The target was a BRCT domain-containing protein from Staphylococcus aureus.

Target sequence: SKYSNSPTKLFDSGFQKIHMKISEINKIEVESVIPILKDKNVVFTGKFDTEKQDLMILTRKKGAYIRSDVTAKTDILVEGVQDDKYKDVNGLVSKQRKAREYVGNGAKIQFLNEEDLINLIKE

Starting binder sequence: MELSPEEIARAQDAIRRNLDFLRALRERGLISNGPTAEEVRRYKAAAATMSPADLVRFVDELQEIIDGVMDLLDDDEAEDMRRLRRRLAQ

Modelled complex:
């Protein structure tokens, strides 16, 4: 058709993988539940070797819920590499500070890196 | 749907700014598969000759893509990119 060459086909260029909102990720059907991830609230921070969105999708498919910010309900914080310019005097970025504040107030937040998460998902 | 010449120009301008923004996200390593410099140039050129309906659709699609990307950024990253976006809009 006339519109087959239209720029509106940007979704065919690969941009599609990046534009999925967290709310949309949480609607993805769970494929197989891993007990440690079942119904857990998982927050991601930093940069990862795998695309962050892909990690979120894999984690959702294993029964977790992806959240955009750390709250009292957060179960897991997955920590990637942080840009030094965002670190405070203690070497922490915003979500890491929030998580530690909640832990100081009694929250039980598990901290994982990318390798930890991938090893859980593979099992 | 009809757009005034001013509305067409504003839509084209919004497209150019949003493409530059996506390129900046890629250059900063915040996304890995955003548009290359060549793709940005090509899409900007295409916007100059798009129908009004295609312009509106393209603006909407770019905004949706950007919203999704911004949703995944950390707070500090998102704040930096919001500041950049404001500079690109001036």
């Amino acid at each position: 058709s006339k519109y087959s060459n239209s720029p509106t086909k940007l979704f065919d260029s690969g941009f599609q993988k990046i534009h999925m909102k967290i709310s949309e990720i949480n609607k993805i059907e769970v494929e197989s539940v891993i007990p440690i991830l079942k119904d857990k609230n998982v927050v991601f921070t930093g940069k990862f070797d795998t695309e962050k969105q892909d990690l979120m999708i894999l984690t959702r498919k294993k029964g977790a819920y992806i959240r955009s910010d750390v709250t009292a309900k957060t179960d897991i914080l997955v920590e990637g590499v942080q840009d030094d310019k965002y670190k405070d005097v203690n070497g922490l970025v915003s979500k890491q500070r929030k998580a530690r504040e909640y832990v100081g107030n009694g929250a039980k937040i598990q901290f994982l890196n990318e390798e930890d998460l991938i090893n859980l998902i593979k099992e | 749907m009809e757009l005034s010449p001013e509305e067409i120009a504003r839509a084209q301008d919004a497209i150019r700014r949003n493409l530059d923004f996506l390129r900046a996200l890629r250059e900063r390593g915040l996304i890995s598969n955003g548009p290359t410099a060549e793709e940005v140039r090509r899409y900007k050129a295409a916007a100059a000759t798009m129908s009004p309906a295609d312009l509106v659709r393209f603006v909407d699609e770019l905004q949706e893509i950007i919203d999704g990307v911004m949703d995944l950024l950390d707070d500090d990253e998102a704040e930096d990119m919001r500041r950049l976006r404001r500079r690109l809009a001036q």

All structures and effects on binding described here came from computational prediction, and none was measured in the laboratory.

## Candidate 1: position 62

Leu62Val, in the binder's third helix, left predicted affinity about the same. Neither leucine nor the smaller valine held a steady contact with the target, so the shortening probably had little to disturb. The starting sequence remained the working design.

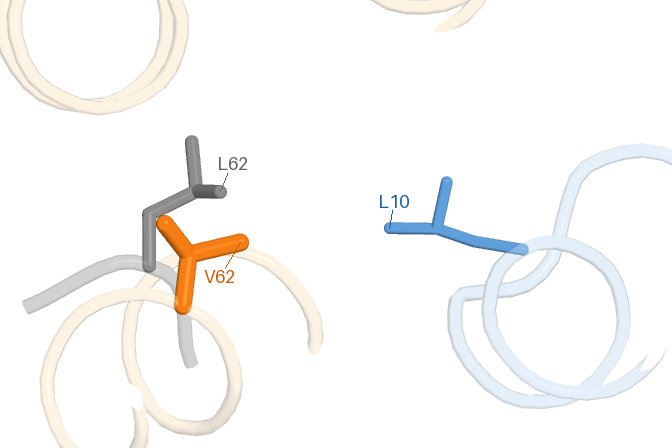
Leu62Val near target Leu10, with the old side chain in gray, the new one in orange and the target in blue. Here and below, any dashes link polar atoms that lie close in one sampled model; the text counts only contacts that most of the models share.

## Candidate 2: positions 58 and 62

With Phe58Tyr+Leu62Ile, both in helix 3, computed binding held level. Phe58 had rested against target Pro7 and Leu10. Tyrosine kept the Leu10 contact and, with its added hydroxyl, could hydrogen-bond to the backbone of Pro7, while Ile62 reached target Phe11. These new contacts brought no evident benefit, and the pair was not kept.

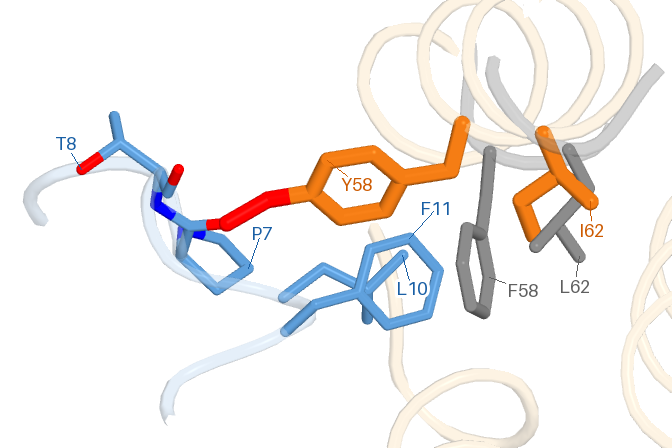
Phe58Tyr+Leu62Ile beside target Pro7, Thr8, Leu10 and Phe11.

## Candidate 3: position 80

Asp80Met, in helix 4, made no appreciable difference to predicted affinity. The aspartate had formed a salt bridge with target Lys85 and a hydrogen bond with Tyr86, whereas methionine only grazed them. Either those polar bonds were worth little, or new contacts from binder Glu39 and Arg57 offset their loss. Asp80 was retained.

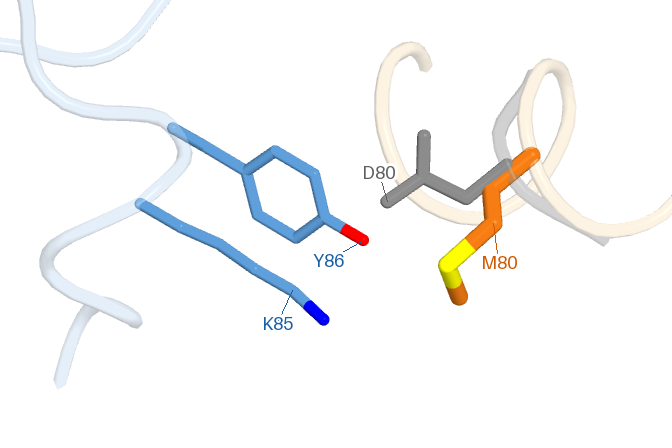
Asp80Met opposite target Lys85 and Tyr86.

## Candidate 4: positions 61 and 76

Predicted affinity fell with Glu61Ile+Asp76Pro. In helix 3, Glu61 had lain against target Thr8, but isoleucine merely brushed Pro7. In helix 4, proline preserved the aspartate's contact with target Tyr86, and elsewhere binder Leu72 lost touch with target Ile22. Looser packing or proline's rigid backbone could have been responsible, but the two replacements could not be separated. Both were dropped.

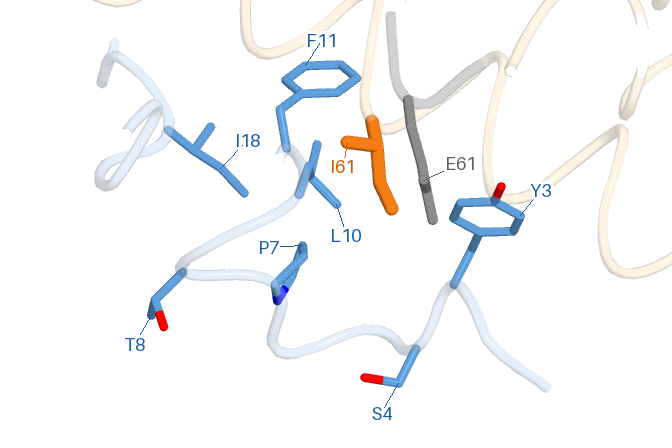
Glu61Ile near target Pro7, Thr8, Leu10 and Phe11.

## Candidate 5: position 33

The modelled interaction was essentially unchanged by Asn33Glu, in the loop after helix 1. Asparagine had hydrogen-bonded to the backbone of target Gly14, and the longer, charged glutamate simply leaned on that residue. The hydrogen bond therefore seemed dispensable, and the working design stayed as it was.

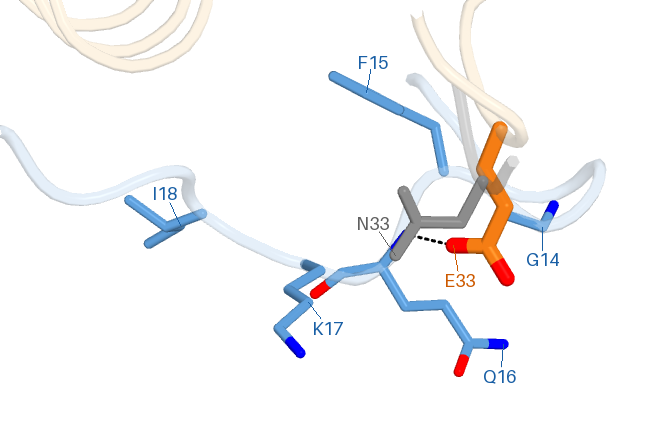
Asn33Glu alongside the target loop from Gly14 to Ile18.

## Candidate 6: position 35

Pro35Val, in the same loop, left predicted binding much as before. Proline had sat against the ring of target Phe15, which valine scarcely reached. Binder Phe58 meanwhile gained contact with target Phe11, perhaps making up the lost nonpolar packing. The replacement was not carried forward.

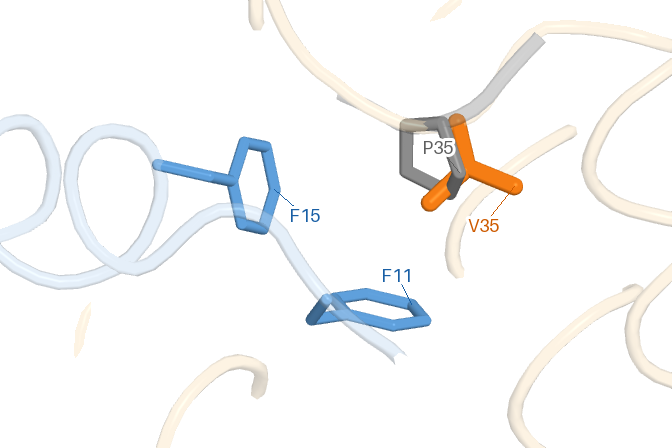
Pro35Val near target Phe11 and Phe15.

## Candidate 7: positions 71 and 77

Computed binding went down with Asp71Ala+Glu77Val. Late in helix 3, Asp71 had contacted target Lys21 and Ile22 and accepted a hydrogen bond from the Ile22 backbone. Alanine, short and nonpolar, kept only a faint contact with Ile22. In helix 4, valine lay against target Tyr86 as glutamate had. The lost hydrogen bond was a plausible cause, although the paired test could not establish it, and neither replacement was kept.

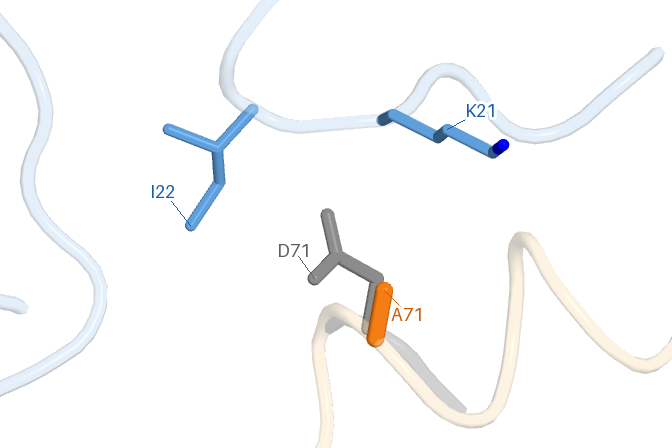
Asp71Ala facing target Lys21 and Ile22.

## Candidate 8: positions 50 and 71

Met50Leu+Asp71Tyr made the modelled interaction weaker. Binder loop position 50 had no stable target contact with either side chain. Tyr71 still touched target Lys21 but gave up Ile22 and its backbone hydrogen bond, and binder Leu72 also parted from Ile22. Both a smaller and a larger residue at 71 had now accompanied a decline, suggesting that aspartate's short polar reach mattered. The pair was discarded.

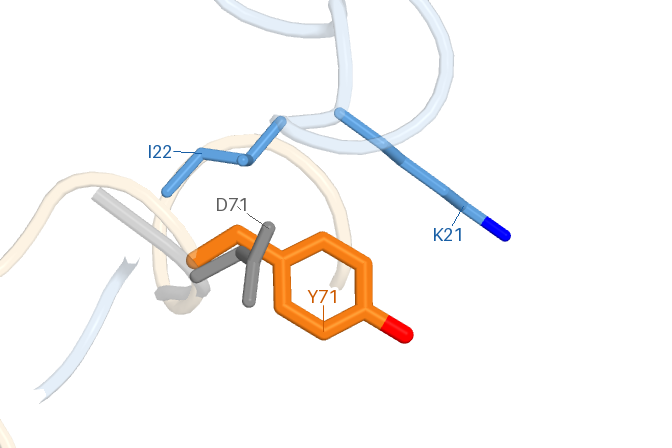
Asp71Tyr beside target Lys21 and Ile22.

## Candidate 9: positions 61 and 67

Predicted affinity stayed about level with Glu61Met+Asp67Tyr, both in helix 3. Methionine exchanged the glutamate's contact with target Thr8 for one with Phe11, a reasonable partner for a flexible nonpolar chain. Asp67 had only skimmed target Lys21, and tyrosine found no lasting partner. Neither acid appeared essential, and the working design was unchanged.

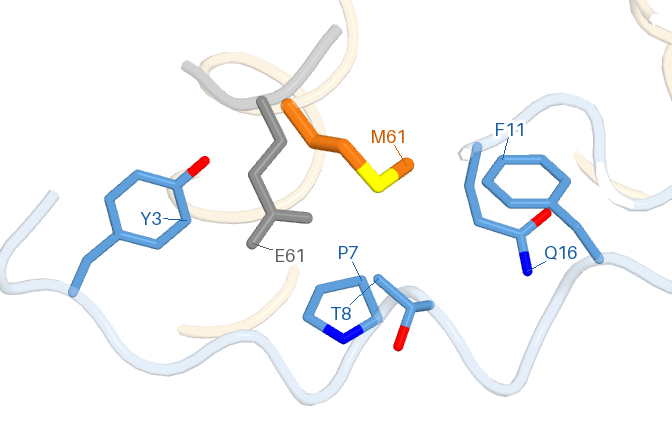
Glu61Met near target Pro7, Thr8 and Phe11.

## Candidate 10: positions 68 and 72

With Gly68Ala+Leu72Gln, both in helix 3, predicted affinity rose. Gly68 had hardly reached the target, whereas alanine's methyl group settled against His19 and Met20. Leu72 had contacted target Ile22, Gln53 and Met56. Glutamine gave up Ile22 and Met56 but hydrogen-bonded to Gln53 and the Met20 backbone, while the binder's main chain kept its bond to Lys52.

Elsewhere, binder Glu77 gained a salt bridge with target Lys47, and binder Asp74 lost one with Lys52. Alanine may have filled a small gap and steadied the helix while the amide satisfied polar groups that leucine could not, though their shares were unresolved. This candidate became the working design.

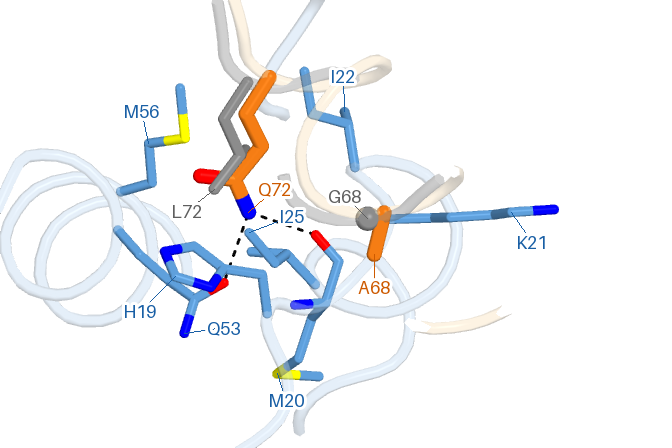
Gly68Ala+Leu72Gln among target His19, Met20, Ile22, Gln53 and Met56.

## Candidate 11: positions 72 and 76

Predicted affinity fell sharply with Gln72Trp+Asp76Leu. The complex could not be modelled with confidence, so no new contacts could be assigned. Tryptophan's bulky ring might not have fitted where glutamine had bonded to target Met20 and Gln53, but leucine in place of the aspartate beside target Tyr86 could also have contributed. Both replacements were set aside.

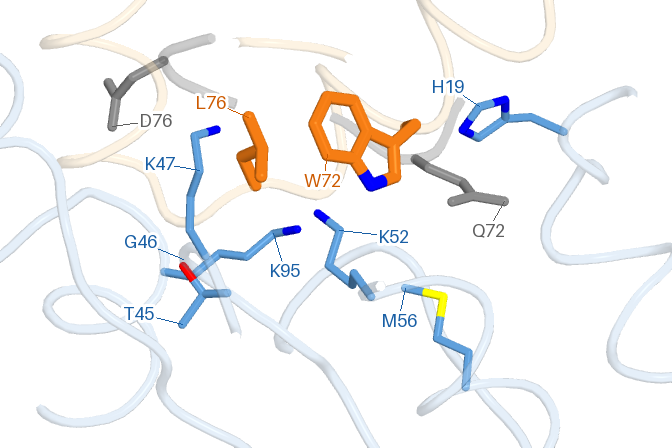
Gln72Trp+Asp76Leu, laid onto the working design's pose, near target His19, Lys52, Met56 and Lys95.

## Candidate 12: position 72

Gln72Glu alone made predicted binding weaker. Glutamate hydrogen-bonded to target His19 and touched Met56, but the bonds to Met20 and Gln53 disappeared, as did the bond from binder Asp71 to the target's Ile22 backbone. Glutamate resembles glutamine in shape, yet it is charged and its side chain cannot donate a hydrogen bond. The site thus seemed to prefer the neutral amide, and Gln72 stayed.

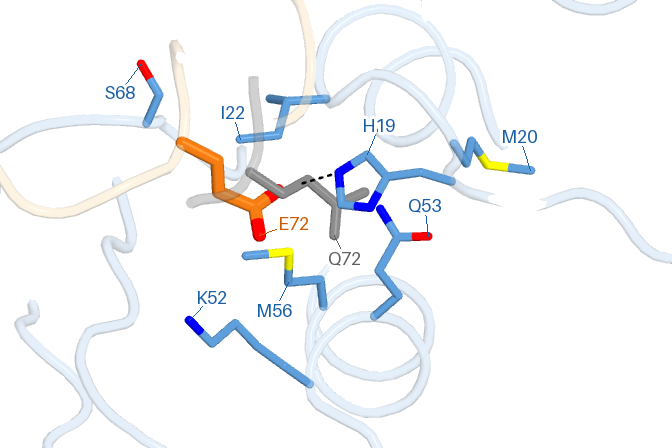
Gln72Glu amid target His19, Met20, Gln53 and Met56.

## Candidate 13: positions 39 and 57

Glu39Ser+Arg57Tyr had little effect on computed binding. In helix 2 of the working design, Glu39 had hydrogen-bonded to target Asp12 and Ser13, whereas serine only just reached Leu10. In helix 3, an arginine bond to the backbone of target Asn5 gave way to tyrosine resting on Pro7. The binder also shifted on the target, and the resulting exchange of contacts may have masked individual losses. The pair was not adopted.

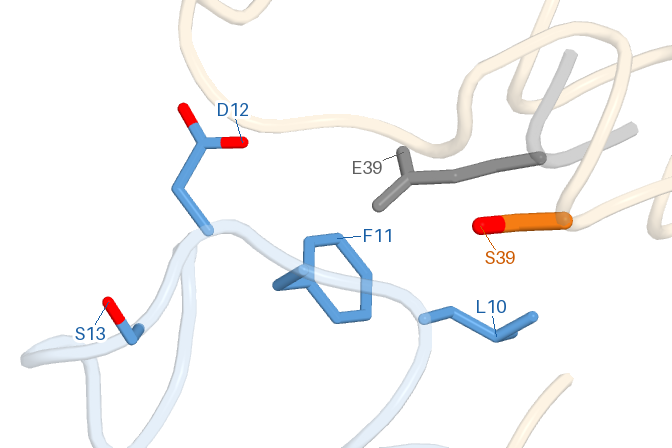
Glu39Ser opposite target Leu10, Phe11, Asp12 and Ser13.

## Candidate 14: positions 58 and 73

Predicted affinity decreased with Phe58Trp+Leu73Glu. Phe58 had nestled against target Pro7, Thr8 and Phe11, but the larger tryptophan held no steady contact. In the loop after helix 3, Leu73 had been only marginally engaged, and glutamate formed salt bridges with target Lys47 and Lys52. The lost aromatic packing may have outweighed those bridges, although neither replacement was tested alone. Both were left behind.

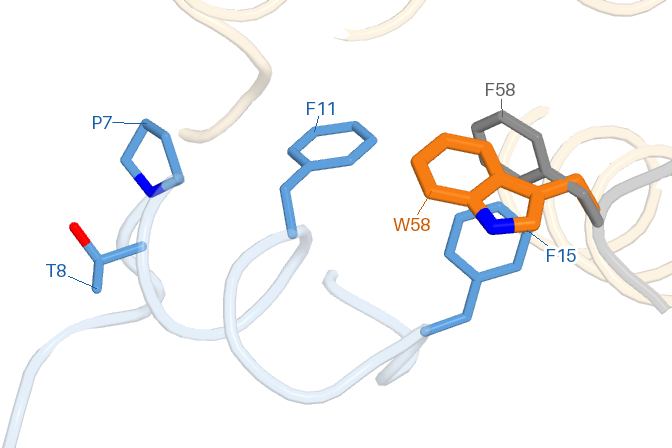
Phe58Trp near target Pro7, Thr8, Phe11 and Phe15.

## Candidate 15: position 13

Asp13Ala, in helix 1, left the modelled interaction about as strong as before. Neither side chain engaged the target, which probably explained why the charge could be removed without consequence. The working design kept its aspartate.

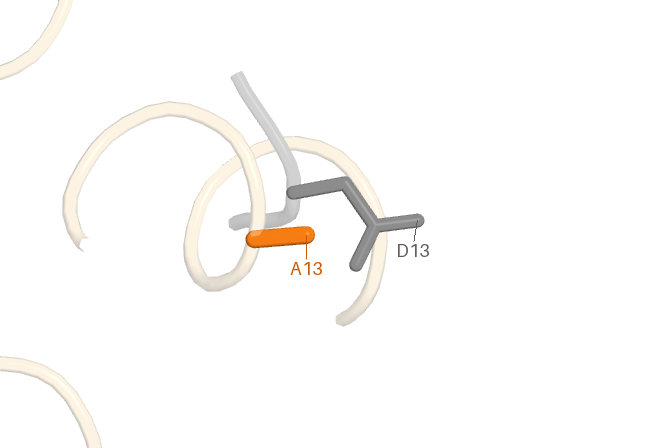
Asp13Ala, with no target residue close enough to be drawn.

## Candidate 16: position 74

Computed binding went down steeply with Asp74Leu, in the loop between helices 3 and 4. The aspartate had hydrogen-bonded to target Thr45 and the Gly46 backbone and formed a salt bridge with Lys95. Leucine can make none of these bonds, and no reliable arrangement of the complex emerged. Because this replacement was made alone, it pointed to Asp74 as a polar anchor, and the aspartate was retained.

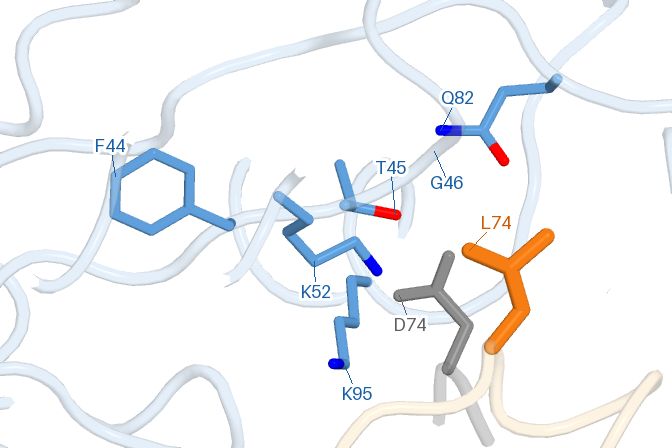
Asp74Leu by target Thr45, Gly46, Lys52 and Lys95.

## Candidate 17: position 33

Asn33Asp increased predicted affinity. In the working design, this loop asparagine had only brushed target Gly14, Phe15, Lys17 and His19. Aspartate fitted against the last three and hydrogen-bonded to His19, while binder Asp75 gained contact with target Ser94. A carboxylate should suit a histidine and lysine neighbourhood, but glutamate had brought no gain in the starting design, so side-chain length or the intervening replacements probably mattered too. This candidate became the working design.

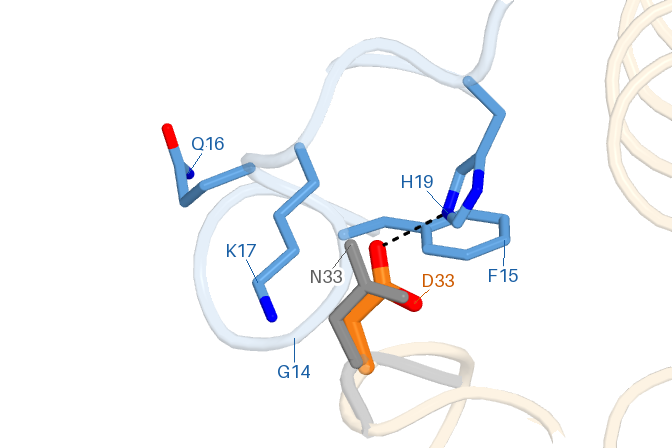
Asn33Asp beside target Gly14, Phe15, Lys17 and His19.

## Candidate 18: position 33

The modelled interaction got weaker with Asp33Ile. The branched, nonpolar side chain lost the hydrogen bond to target His19 and made only glancing contact with Gly14, Phe15, Lys17 and His19. This supported the inference that a short acid suited this target loop better than a hydrophobic group, and Asp33 was kept.

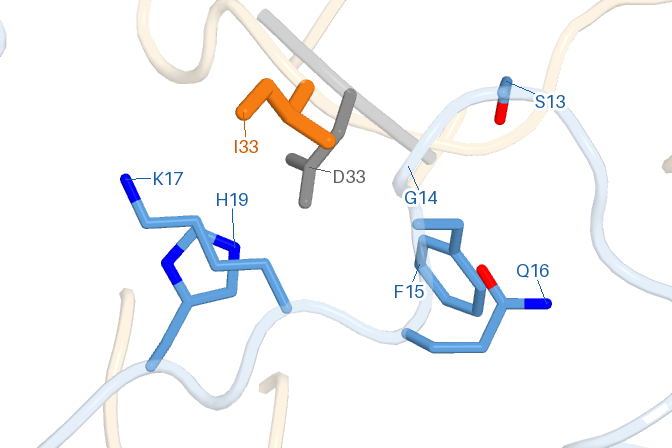
Asp33Ile next to target Gly14, Phe15, Lys17 and His19.

## Candidate 19: position 68

Predicted binding was far weaker with Ala68Leu, in helix 3. Leucine kept alanine's contacts with target His19 and Met20 and added Lys21, while binder Ile31 lost contact with His19 and binder Asp75 with Ser94. These changes did not by themselves explain so large a decline. Possibly the bigger side chain crowded a space suited to a methyl group. Ala68 remained.

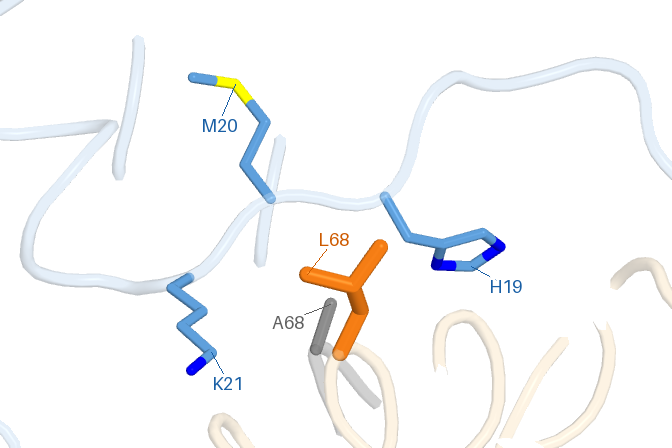
Ala68Leu against target His19, Met20 and Lys21.

## The final design and the target's preferences

The best design overall was candidate 17, which carried Asn33Asp+Gly68Ala+Leu72Gln. Its predicted binding was far stronger than that of the starting design, and its interface was modelled with confidence.

Final binder sequence: MELSPEEIARAQDAIRRNLDFLRALRERGLISDGPTAEEVRRYKAAAATMSPADLVRFVDELQEIIDAVMDQLDDDEAEDMRRLRRRLAQ

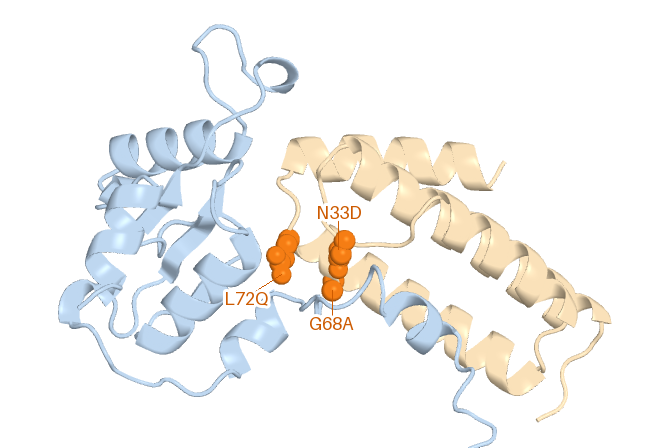
The final complex, with the target in pale blue, the binder in pale orange and side chains that differ from the start as orange spheres.

The predictions favored well-placed polar groups at several binder positions. The clearest was Asp74, bonded to target Thr45, Gly46 and Lys95. They also favored a short acid at 33 beside target His19, a neutral amide at 72 bridging the Met20 backbone and Gln53, and a small residue such as alanine at 68 against His19 and Met20. Paired replacements suggested, less firmly, keeping aspartate at 71 for the target's Ile22 backbone, and a phenylalanine-sized ring at 58 in the binder's contact with target Phe11. Acidic residues of helix 4 met target Lys47, Tyr86 and Lys98, although Asp80 was replaceable, as were the residues at 13 and 62.

The predictions disfavored leucine at 74 or 68, isoleucine at 33 and glutamate at 72. Tryptophan at 58 or 72 and proline or leucine at 76 were also suspect, though each was tested only in a pair. Across the series, fitting side-chain size and hydrogen bonding to the site served the modelled interaction better than adding hydrophobic bulk.